Shaping a nanobody against a CdiI immunity protein

The target, a CdiI immunity protein domain-containing protein: MFGGAEEALLSYKKTETAQEQQEMIKEIQSLIDSSYNENELQRIILDDIDCNYYYPNEWSSSKDWLVHMLFILKNS

The starting nanobody: QVQLVESGGGLVQAGGSLRLSCTASGRTSSIKLMAWFRQAPGKEREFLATVSWSSGSTYYMDSVKGRFTISRDKGKNTVYLQMDSLKPEDTAVYYCTALSLGYSYREYWGQGTQVTVSS

In silico complex, binder last:
């Protein structure tokens, strides 16, 4: 499993410009730092951003998932 | 403050195995993930693998995928790195890291444990 959403995100990173990648990092950081509650974060990520990976099956906290993804993006 | 202590390093022959441990102490309740890095002499620090504290989800860099396994034991506040099929190029100081998110991000680092793989 654990390569699915992470692998897709990193593949997307490879096809984006450096500026687009930095904008994605800033957006993820903004959600992590926000005052949105869990329900609001799920709505933003799944509906507004239209994320196709249904992370709540594996992640009880959207912020925990975003932190995990941000760490991978910054260090890979 | 969080303190990280690595153990399990040593000298091993190529093809061998080692298991590293890293135990977190202090204010560990805000830890969100733990990770392993390494640094060989004269080289930049290299990210290897991470595990989410809450979900147990893992991610591996291609250089170690299939040979190394990261795992965690929440009850012991410990992350492990099982290293199999070791090669001389795996020789490095291995560092444990923890990312904490309380009011802000904090990155904590251990002192490192030496792994030496001889041919």
């Amino acid at each position: 499993m654990f390569g699915g959403a992470e692998e897709a995100l990193l593949s997307y990173k490879k096809t984006e410009t450096a500026q687009e990648q930095q904008e994605m990092i800033k957006e993820i950081q903004s959600l992590i730092d926000s005052s949105y509650n869990e329900n609001e974060l799920q709505r933003i990520i799944l509906d507004d951003i239209d994320c196709n990976y249904y992370y709540p099956n594996e992640w009880s906290s959207s912020k925990d998932w975003l932190v995990h993804m941000l760490f991978i993006l910054k260090n890979s | 403050q969080v303190q990280l202590v690595e153990s399990g390093g040593g000298l091993v022959q190529a093809g061998g195995s080692l298991r590293l441990s890293c135990t977190a102490s202090g204010r560990t309740s805000s830890i969100k993930l733990m990770a392993w890095f390494r640094q060989a002499p004269g080289k930049e620090r290299e990210f290897l693998a991470t595990v989410s504290w809450s979900s147990g989800s893992t991610y591996y860099m291609d250089s170690v995928k299939g040979r190394f396994t990261i795992s965690r034991d929440k009850g012991k506040n410990t992350v492990y790195l099982q290293m199999d099929s070791l090669k001389p190029e795996d020789t490095a100081v291995y560092y444990c890291t923890a990312l904490s998110l309380g009011y802000s991000y904090r990155e904590y680092w251990g002192q490192g444990t030496q792994v030496t793989v001889s041919s």

The site is largely helical. The target's Val67, Phe71 and Ile72 form a nonpolar surface under the binder's CDR1, CDR2 and framework, with target Asp64, Glu6 and the loop residue Trp59 around it. Numbering runs sequentially along each chain, without an antibody scheme.

Every structure and binding outcome here is a computed prediction, with nothing measured in an assay. Each candidate is compared with its parent, the best design so far, and mutations are always in the binder.

Do serine 57 to asparagine and tyrosine 59 to tryptophan gain affinity? No, predicted affinity is about unchanged, and the parent stays. In CDR2, Asn57 keeps serine's contact with target Trp59 and adds a hydrogen bond to the Glu58 backbone. The new tryptophan covers target Glu6, Leu10 and Ile72 as tyrosine did, suggesting room for different aromatic rings.

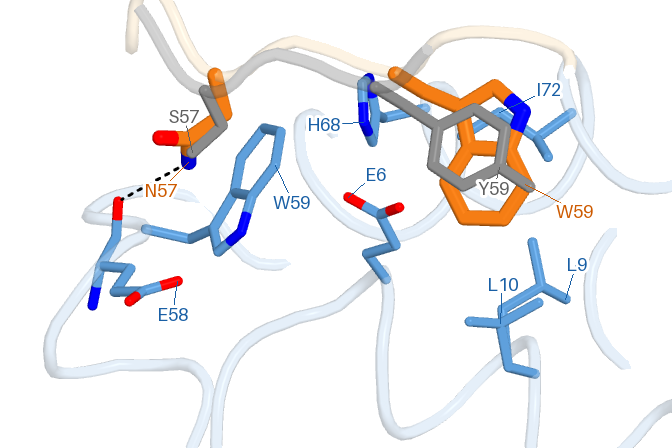
Serine 57 to asparagine and tyrosine 59 to tryptophan near target Glu58, Trp59 and Ile72, with old side chains gray, new ones orange and target residues blue. Here and below, any dashes link polar atoms that lie close in one sampled model; the description keeps to bonds found in a majority of the models.

With threonine 50 to asparagine and serine 57 to aspartate, does the binder become less sticky? Yes, it is predicted to be far less sticky, with no reliable pose. Thr50 in CDR2 lay against target Phe71 and Ile72, which may suit a polar amide poorly, while Asp57 could bring negative charge near target Glu58.

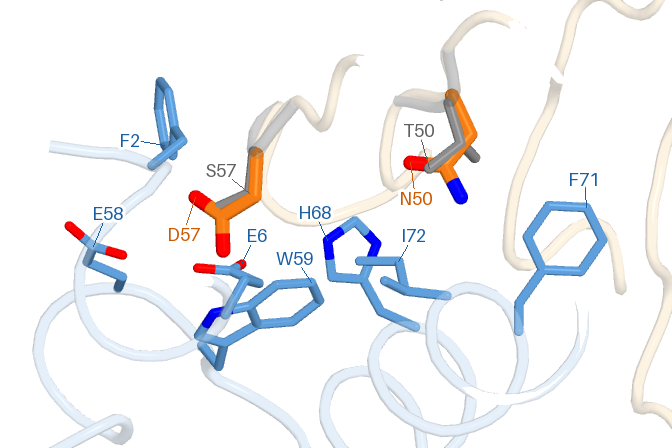
Threonine 50 to asparagine and serine 57 to aspartate, overlaid on the parent's pose near target Glu58, Trp59 and Phe71.

Would serine 57 to isoleucine with tyrosine 59 to phenylalanine bind less well than the parent? No, it is predicted to bind better, and becomes the parent. Ile57 reaches target Glu58 as well as Trp59, plausibly burying more nonpolar surface. Phe59 keeps target Glu6 and Ile72 but leaves Leu10. Either mutation could be responsible.

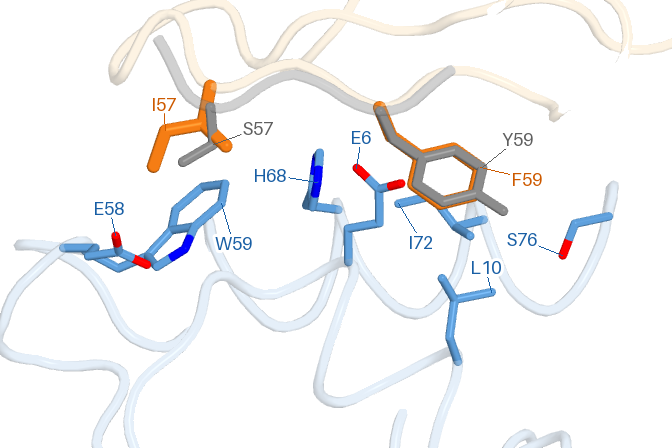
Serine 57 to isoleucine and tyrosine 59 to phenylalanine near target Glu6, Glu58, Trp59 and Ile72.

Is binding lost with leucine 33 to asparagine and phenylalanine 59 to leucine? Yes, predicted binding declines sharply, and the pose is uncertain. Leu33 in CDR1 rested on target Val67 and Phe71. Asparagine may fail to replace that contact, or leucine may cover target Ile72 less well than a ring.

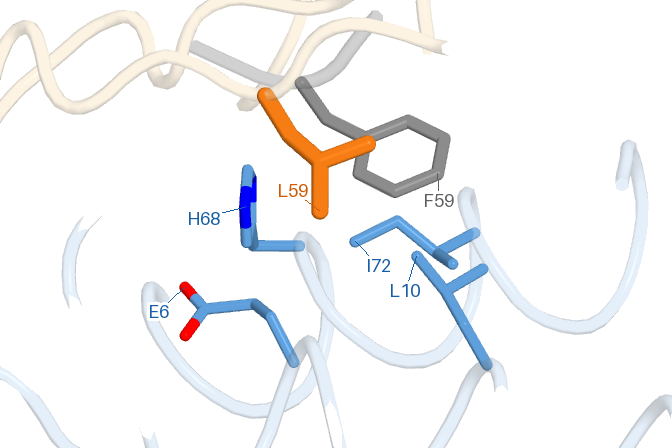
Phenylalanine 59 to leucine near target Glu6, Leu10 and Ile72.

Do serine 55 to tryptophan and phenylalanine 59 to lysine raise affinity? No, predicted affinity falls greatly, without a dependable pose. Tryptophan may be too bulky where CDR2's Ser55 met target Trp59. Lysine could in principle pair with target Glu6, but gives up the ring against Ile72.

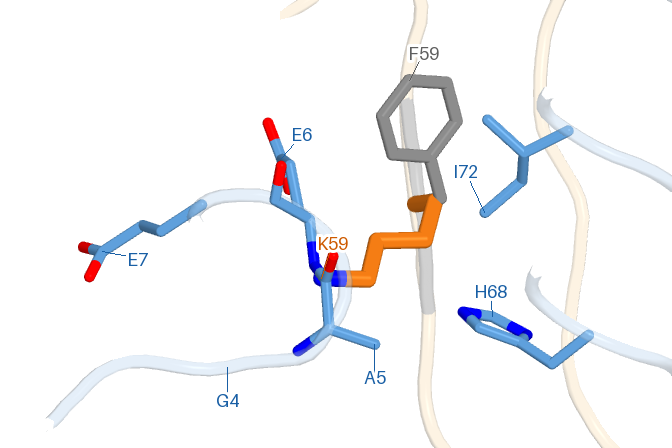
Phenylalanine 59 to lysine, overlaid on the parent's pose near target Glu6 and Ile72.

Do leucine 99 to valine and arginine 106 to tyrosine make the binder less sticky? No, it is predicted to be stickier, and both mutations carry forward. In CDR3, Val99 keeps target Val67 and adds Phe71, while neither residue at 106 touches the target steadily. Binder Leu101 now meets target Lys63, and binder Glu107 forms a salt bridge with Lys74, so the loop may sit more favorably.

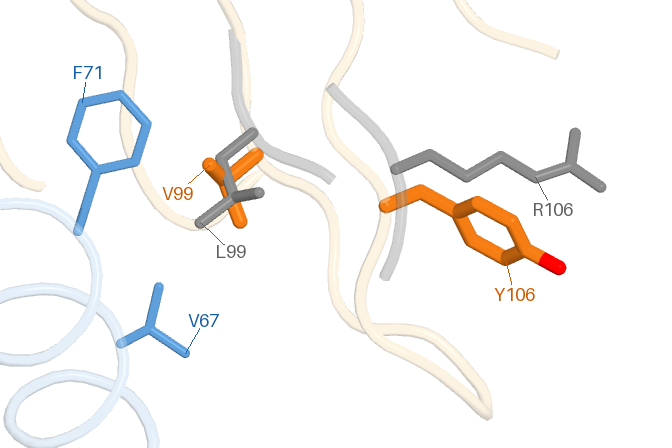
Leucine 99 to valine and arginine 106 to tyrosine, with target Val67 and Phe71.

Would serine 54 to aspartate with valine 99 to phenylalanine bind less well? Yes, far less well in the model. Ser54 in CDR2 hydrogen-bonded to target Asp64, where aspartate now sets like charges together. Phe99 keeps target Val67 but loses Phe71, and the salt bridge to Lys74 disappears. Repulsion and crowding may both contribute.

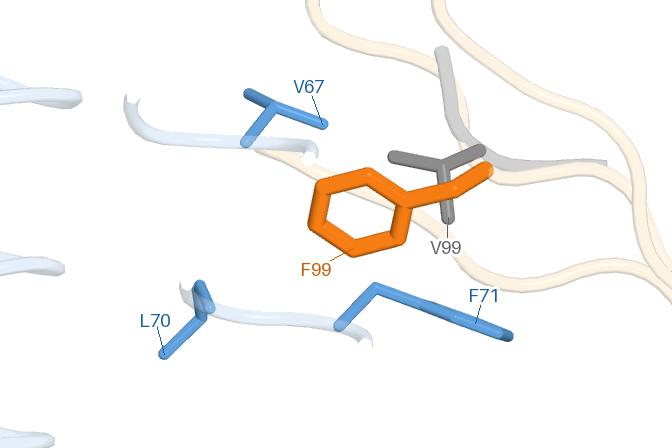
Valine 99 to phenylalanine near target Val67, Leu70 and Phe71.

Is binding lost with leucine 33 to glutamate and threonine 97 to isoleucine? No, the model predicts a large gain, making this the new parent. Glu33 trades target Val67 and Phe71 for a hydrogen bond and packing with His68. In CDR3, Ile97 rests on Phe71, which threonine only grazed. The binder's framework residues Tyr60 and Lys65 also engage target Glu6, by a backbone hydrogen bond and a salt bridge. The pair may be complementary, one satisfying histidine while the other covers the ring.

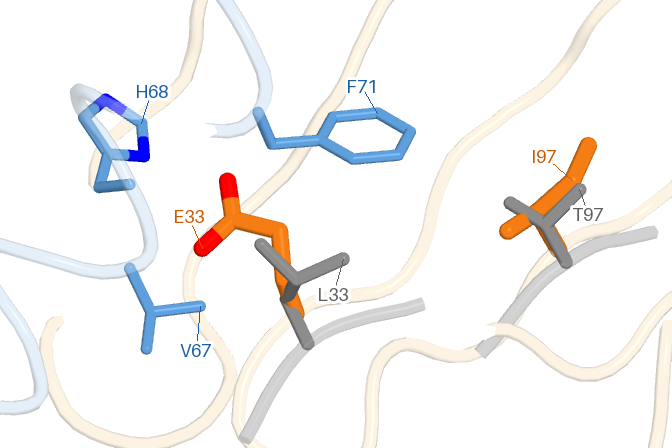
Leucine 33 to glutamate and threonine 97 to isoleucine near target Val67, His68 and Phe71.

Do glutamate 33 to alanine and phenylalanine 59 to tyrosine improve affinity? No, they greatly reduce predicted affinity. Alanine loses the bond to target His68, and the pose shifts. Tyr59 keeps target Leu10 and Ile72 but loses Glu6 and Leu9. Since tyrosine served in the starting design, losing glutamate may matter more, though neither mutation is tested alone.

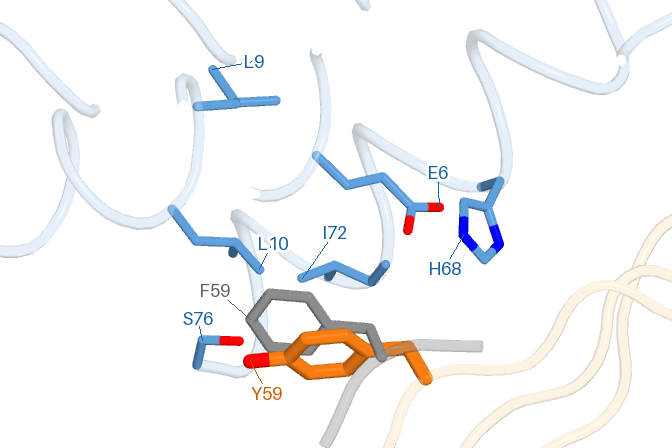
Phenylalanine 59 to tyrosine near target Glu6, Leu9, Leu10 and Ile72.

With threonine 58 to isoleucine and phenylalanine 59 to glycine, is the binder less sticky? Yes, far less sticky by prediction. Position 58 in CDR2 makes only glancing contact before and after. Glycine removes the ring that covered target Glu6, Leu9, Leu10 and Ile72, which probably explains the accompanying shift in pose.

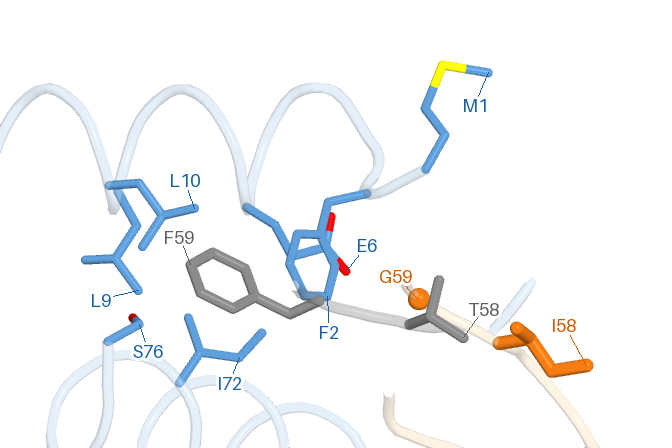
Threonine 58 to isoleucine and phenylalanine 59 to glycine near target Met1, Phe2, Glu6 and Ile72.

Would isoleucine 57 to serine with tyrosine 105 to tryptophan bind less well? Yes, it is predicted to bind far less well. In CDR3, Trp105 extends beyond target Leu70 to Ile32, Val67 and Phe71. However, Ser57 loses target Glu58, and the framework bonds to Glu6 vanish. Broader contact in one loop apparently fails to offset losses elsewhere.

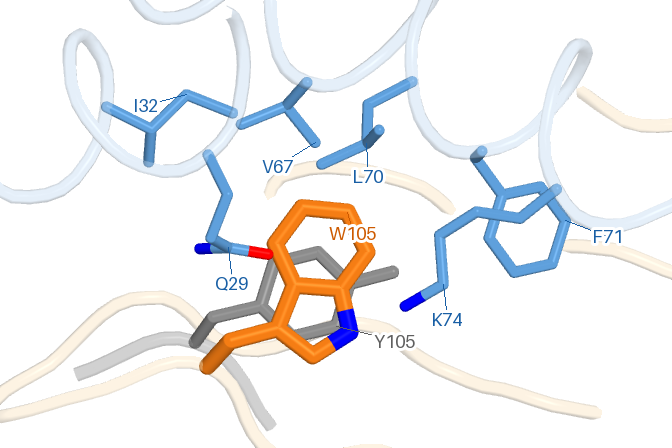
Tyrosine 105 to tryptophan near target Ile32, Val67, Leu70 and Phe71.

Is binding lost with isoleucine 57 to valine and isoleucine 97 to alanine? Yes, predicted binding drops steeply, and no trustworthy pose emerges. Both side chains shrink, probably leaving target Glu58, Trp59 and Phe71 less well covered.

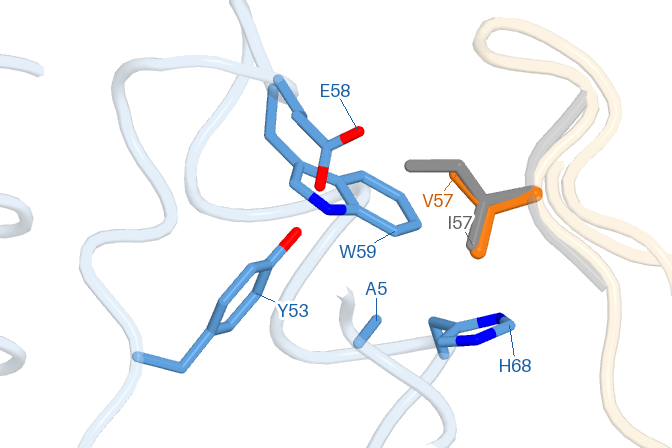
Isoleucine 57 to valine, overlaid on the parent's pose near target Glu58 and Trp59.

Do leucine 101 to valine and tyrosine 105 to leucine gain affinity? No, predicted affinity is much lower. Leu101 lay against target Ile32, Lys63 and Val67, and Tyr105 against Leu70. Their smaller replacements only brush the surface, and the salt bridge to target Lys74 goes, suggesting that CDR3 needs reach here.

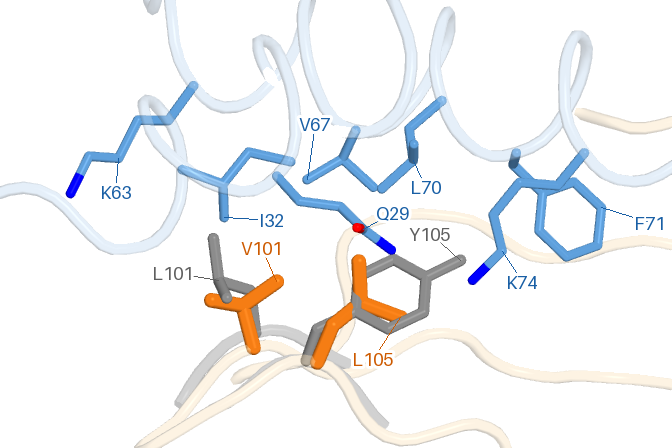
Leucine 101 to valine and tyrosine 105 to leucine near target Ile32, Lys63, Val67 and Leu70.

Do lysine 32 to proline and glutamate 107 to aspartate leave the binder less sticky? Yes, much less sticky in the model. Pro32 in CDR1 still touches target Asp64 and Val67 but cannot form lysine's salt bridge to Asp64. Asp107 keeps its charge, yet seems too short to pair with target Lys74.

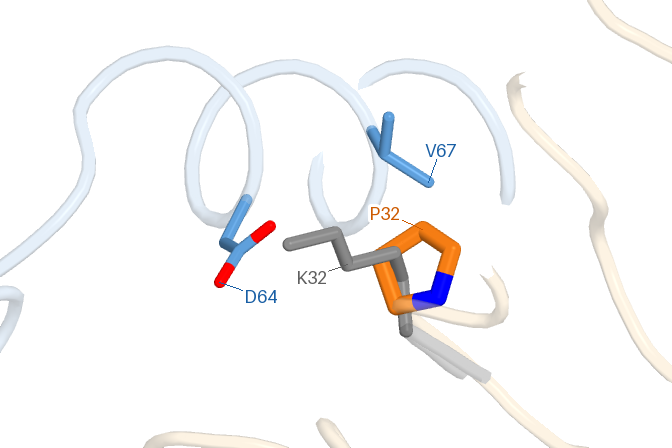
Lysine 32 to proline near target Asp64 and Val67.

Would serine 52 to leucine with serine 54 to tryptophan bind less well? Yes, predicted binding is far weaker. In CDR2, Leu52 keeps target Trp59 and adds His68, but Trp54 gives up the hydrogen bond to Asp64 and finds no stable partner. Binder Thr50 also leaves target Phe71 and Ile72, so the added bulk may unseat the loop.

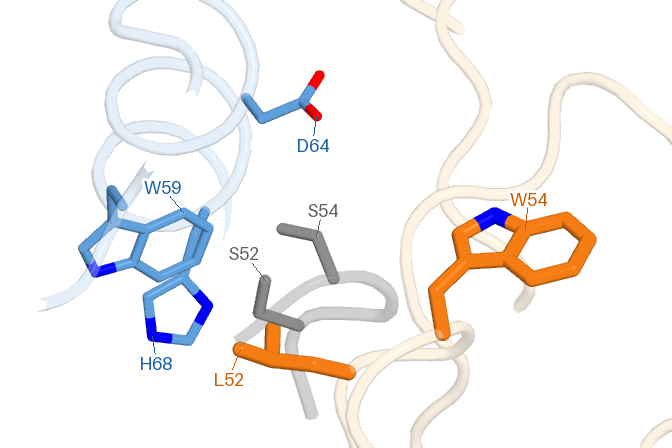
Serine 52 to leucine and serine 54 to tryptophan near target Trp59, Asp64 and His68.

Is binding lost with isoleucine 57 to methionine and tyrosine 105 to serine? Yes, the predicted decline is large. Met57 holds target Trp59 but misses Glu58, while Ser105 leaves Leu70 and only skims Gln29. Both CDR2 and CDR3 appear to lose packing.

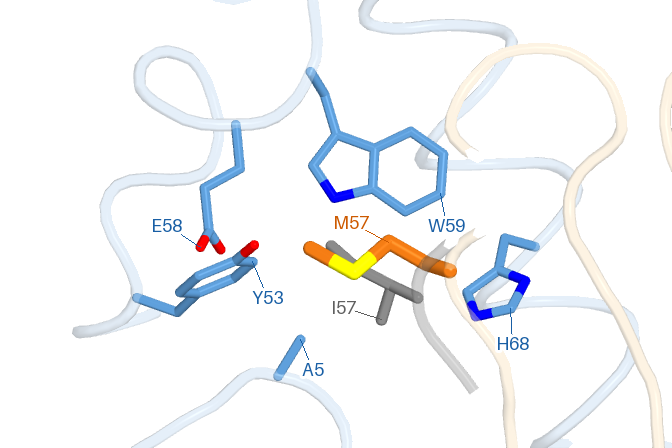
Isoleucine 57 to methionine near target Glu58 and Trp59.

Do alanine 35 to phenylalanine and isoleucine 57 to tryptophan raise affinity? No, predicted affinity falls sharply. Phe35 in CDR1 touches target Phe71 as alanine did, and Trp57 keeps target Trp59 while exchanging Glu58 for Glu6 and His68. The binder's framework Phe47 loses target Phe71 and Asn75, suggesting that the larger rings displace their neighbors.

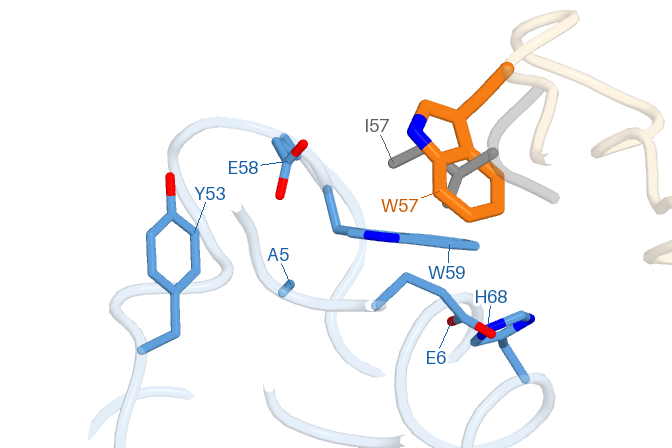
Isoleucine 57 to tryptophan near target Glu6, Glu58, Trp59 and His68.

The best design carries Glu33, Ile57, Phe59, Ile97, Val99 and Tyr106. It is predicted to bind far better than the start, with a confidently modelled interface.

Its sequence: QVQLVESGGGLVQAGGSLRLSCTASGRTSSIKEMAWFRQAPGKEREFLATVSWSSGITFYMDSVKGRFTISRDKGKNTVYLQMDSLKPEDTAVYYCIAVSLGYSYYEYWGQGTQVTVSS

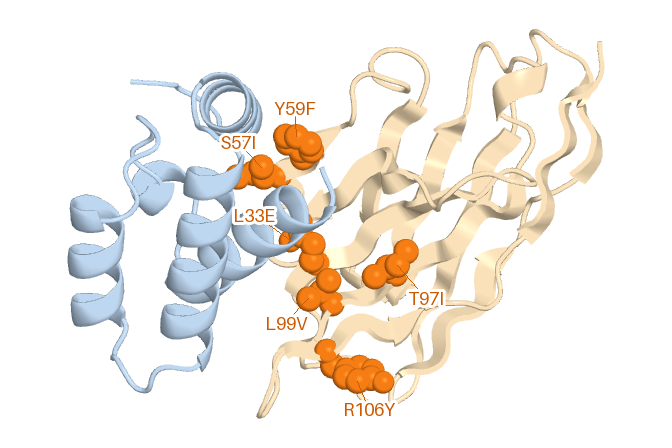
The final complex, with the target pale blue, the binder pale orange and side chains that differ from the start as orange spheres.

Because mutations came in pairs, individual preferences remain inferences. The predictions favor closely fitted cover for target Phe71 from binder Ala35, Phe37, Phe47, Thr50, Ile97 and Val99. They also favor isoleucine at binder position 57 against target Glu58 and Trp59, an aromatic ring at 59 over Ile72, and the reach of binder Leu101 and Tyr105 toward target Val67 and Leu70.

Around this core, the favored polar pairs join binder Lys32 and Ser54 to target Asp64, binder Glu33 to target His68, binder Glu107 to target Lys74, and binder Lys65 and the Tyr60 backbone to target Glu6. The predictions argue against negative charge facing Asp64, large side chains at binder positions 35, 52, 54, 55 and 99, and shortening the residues that carry these contacts.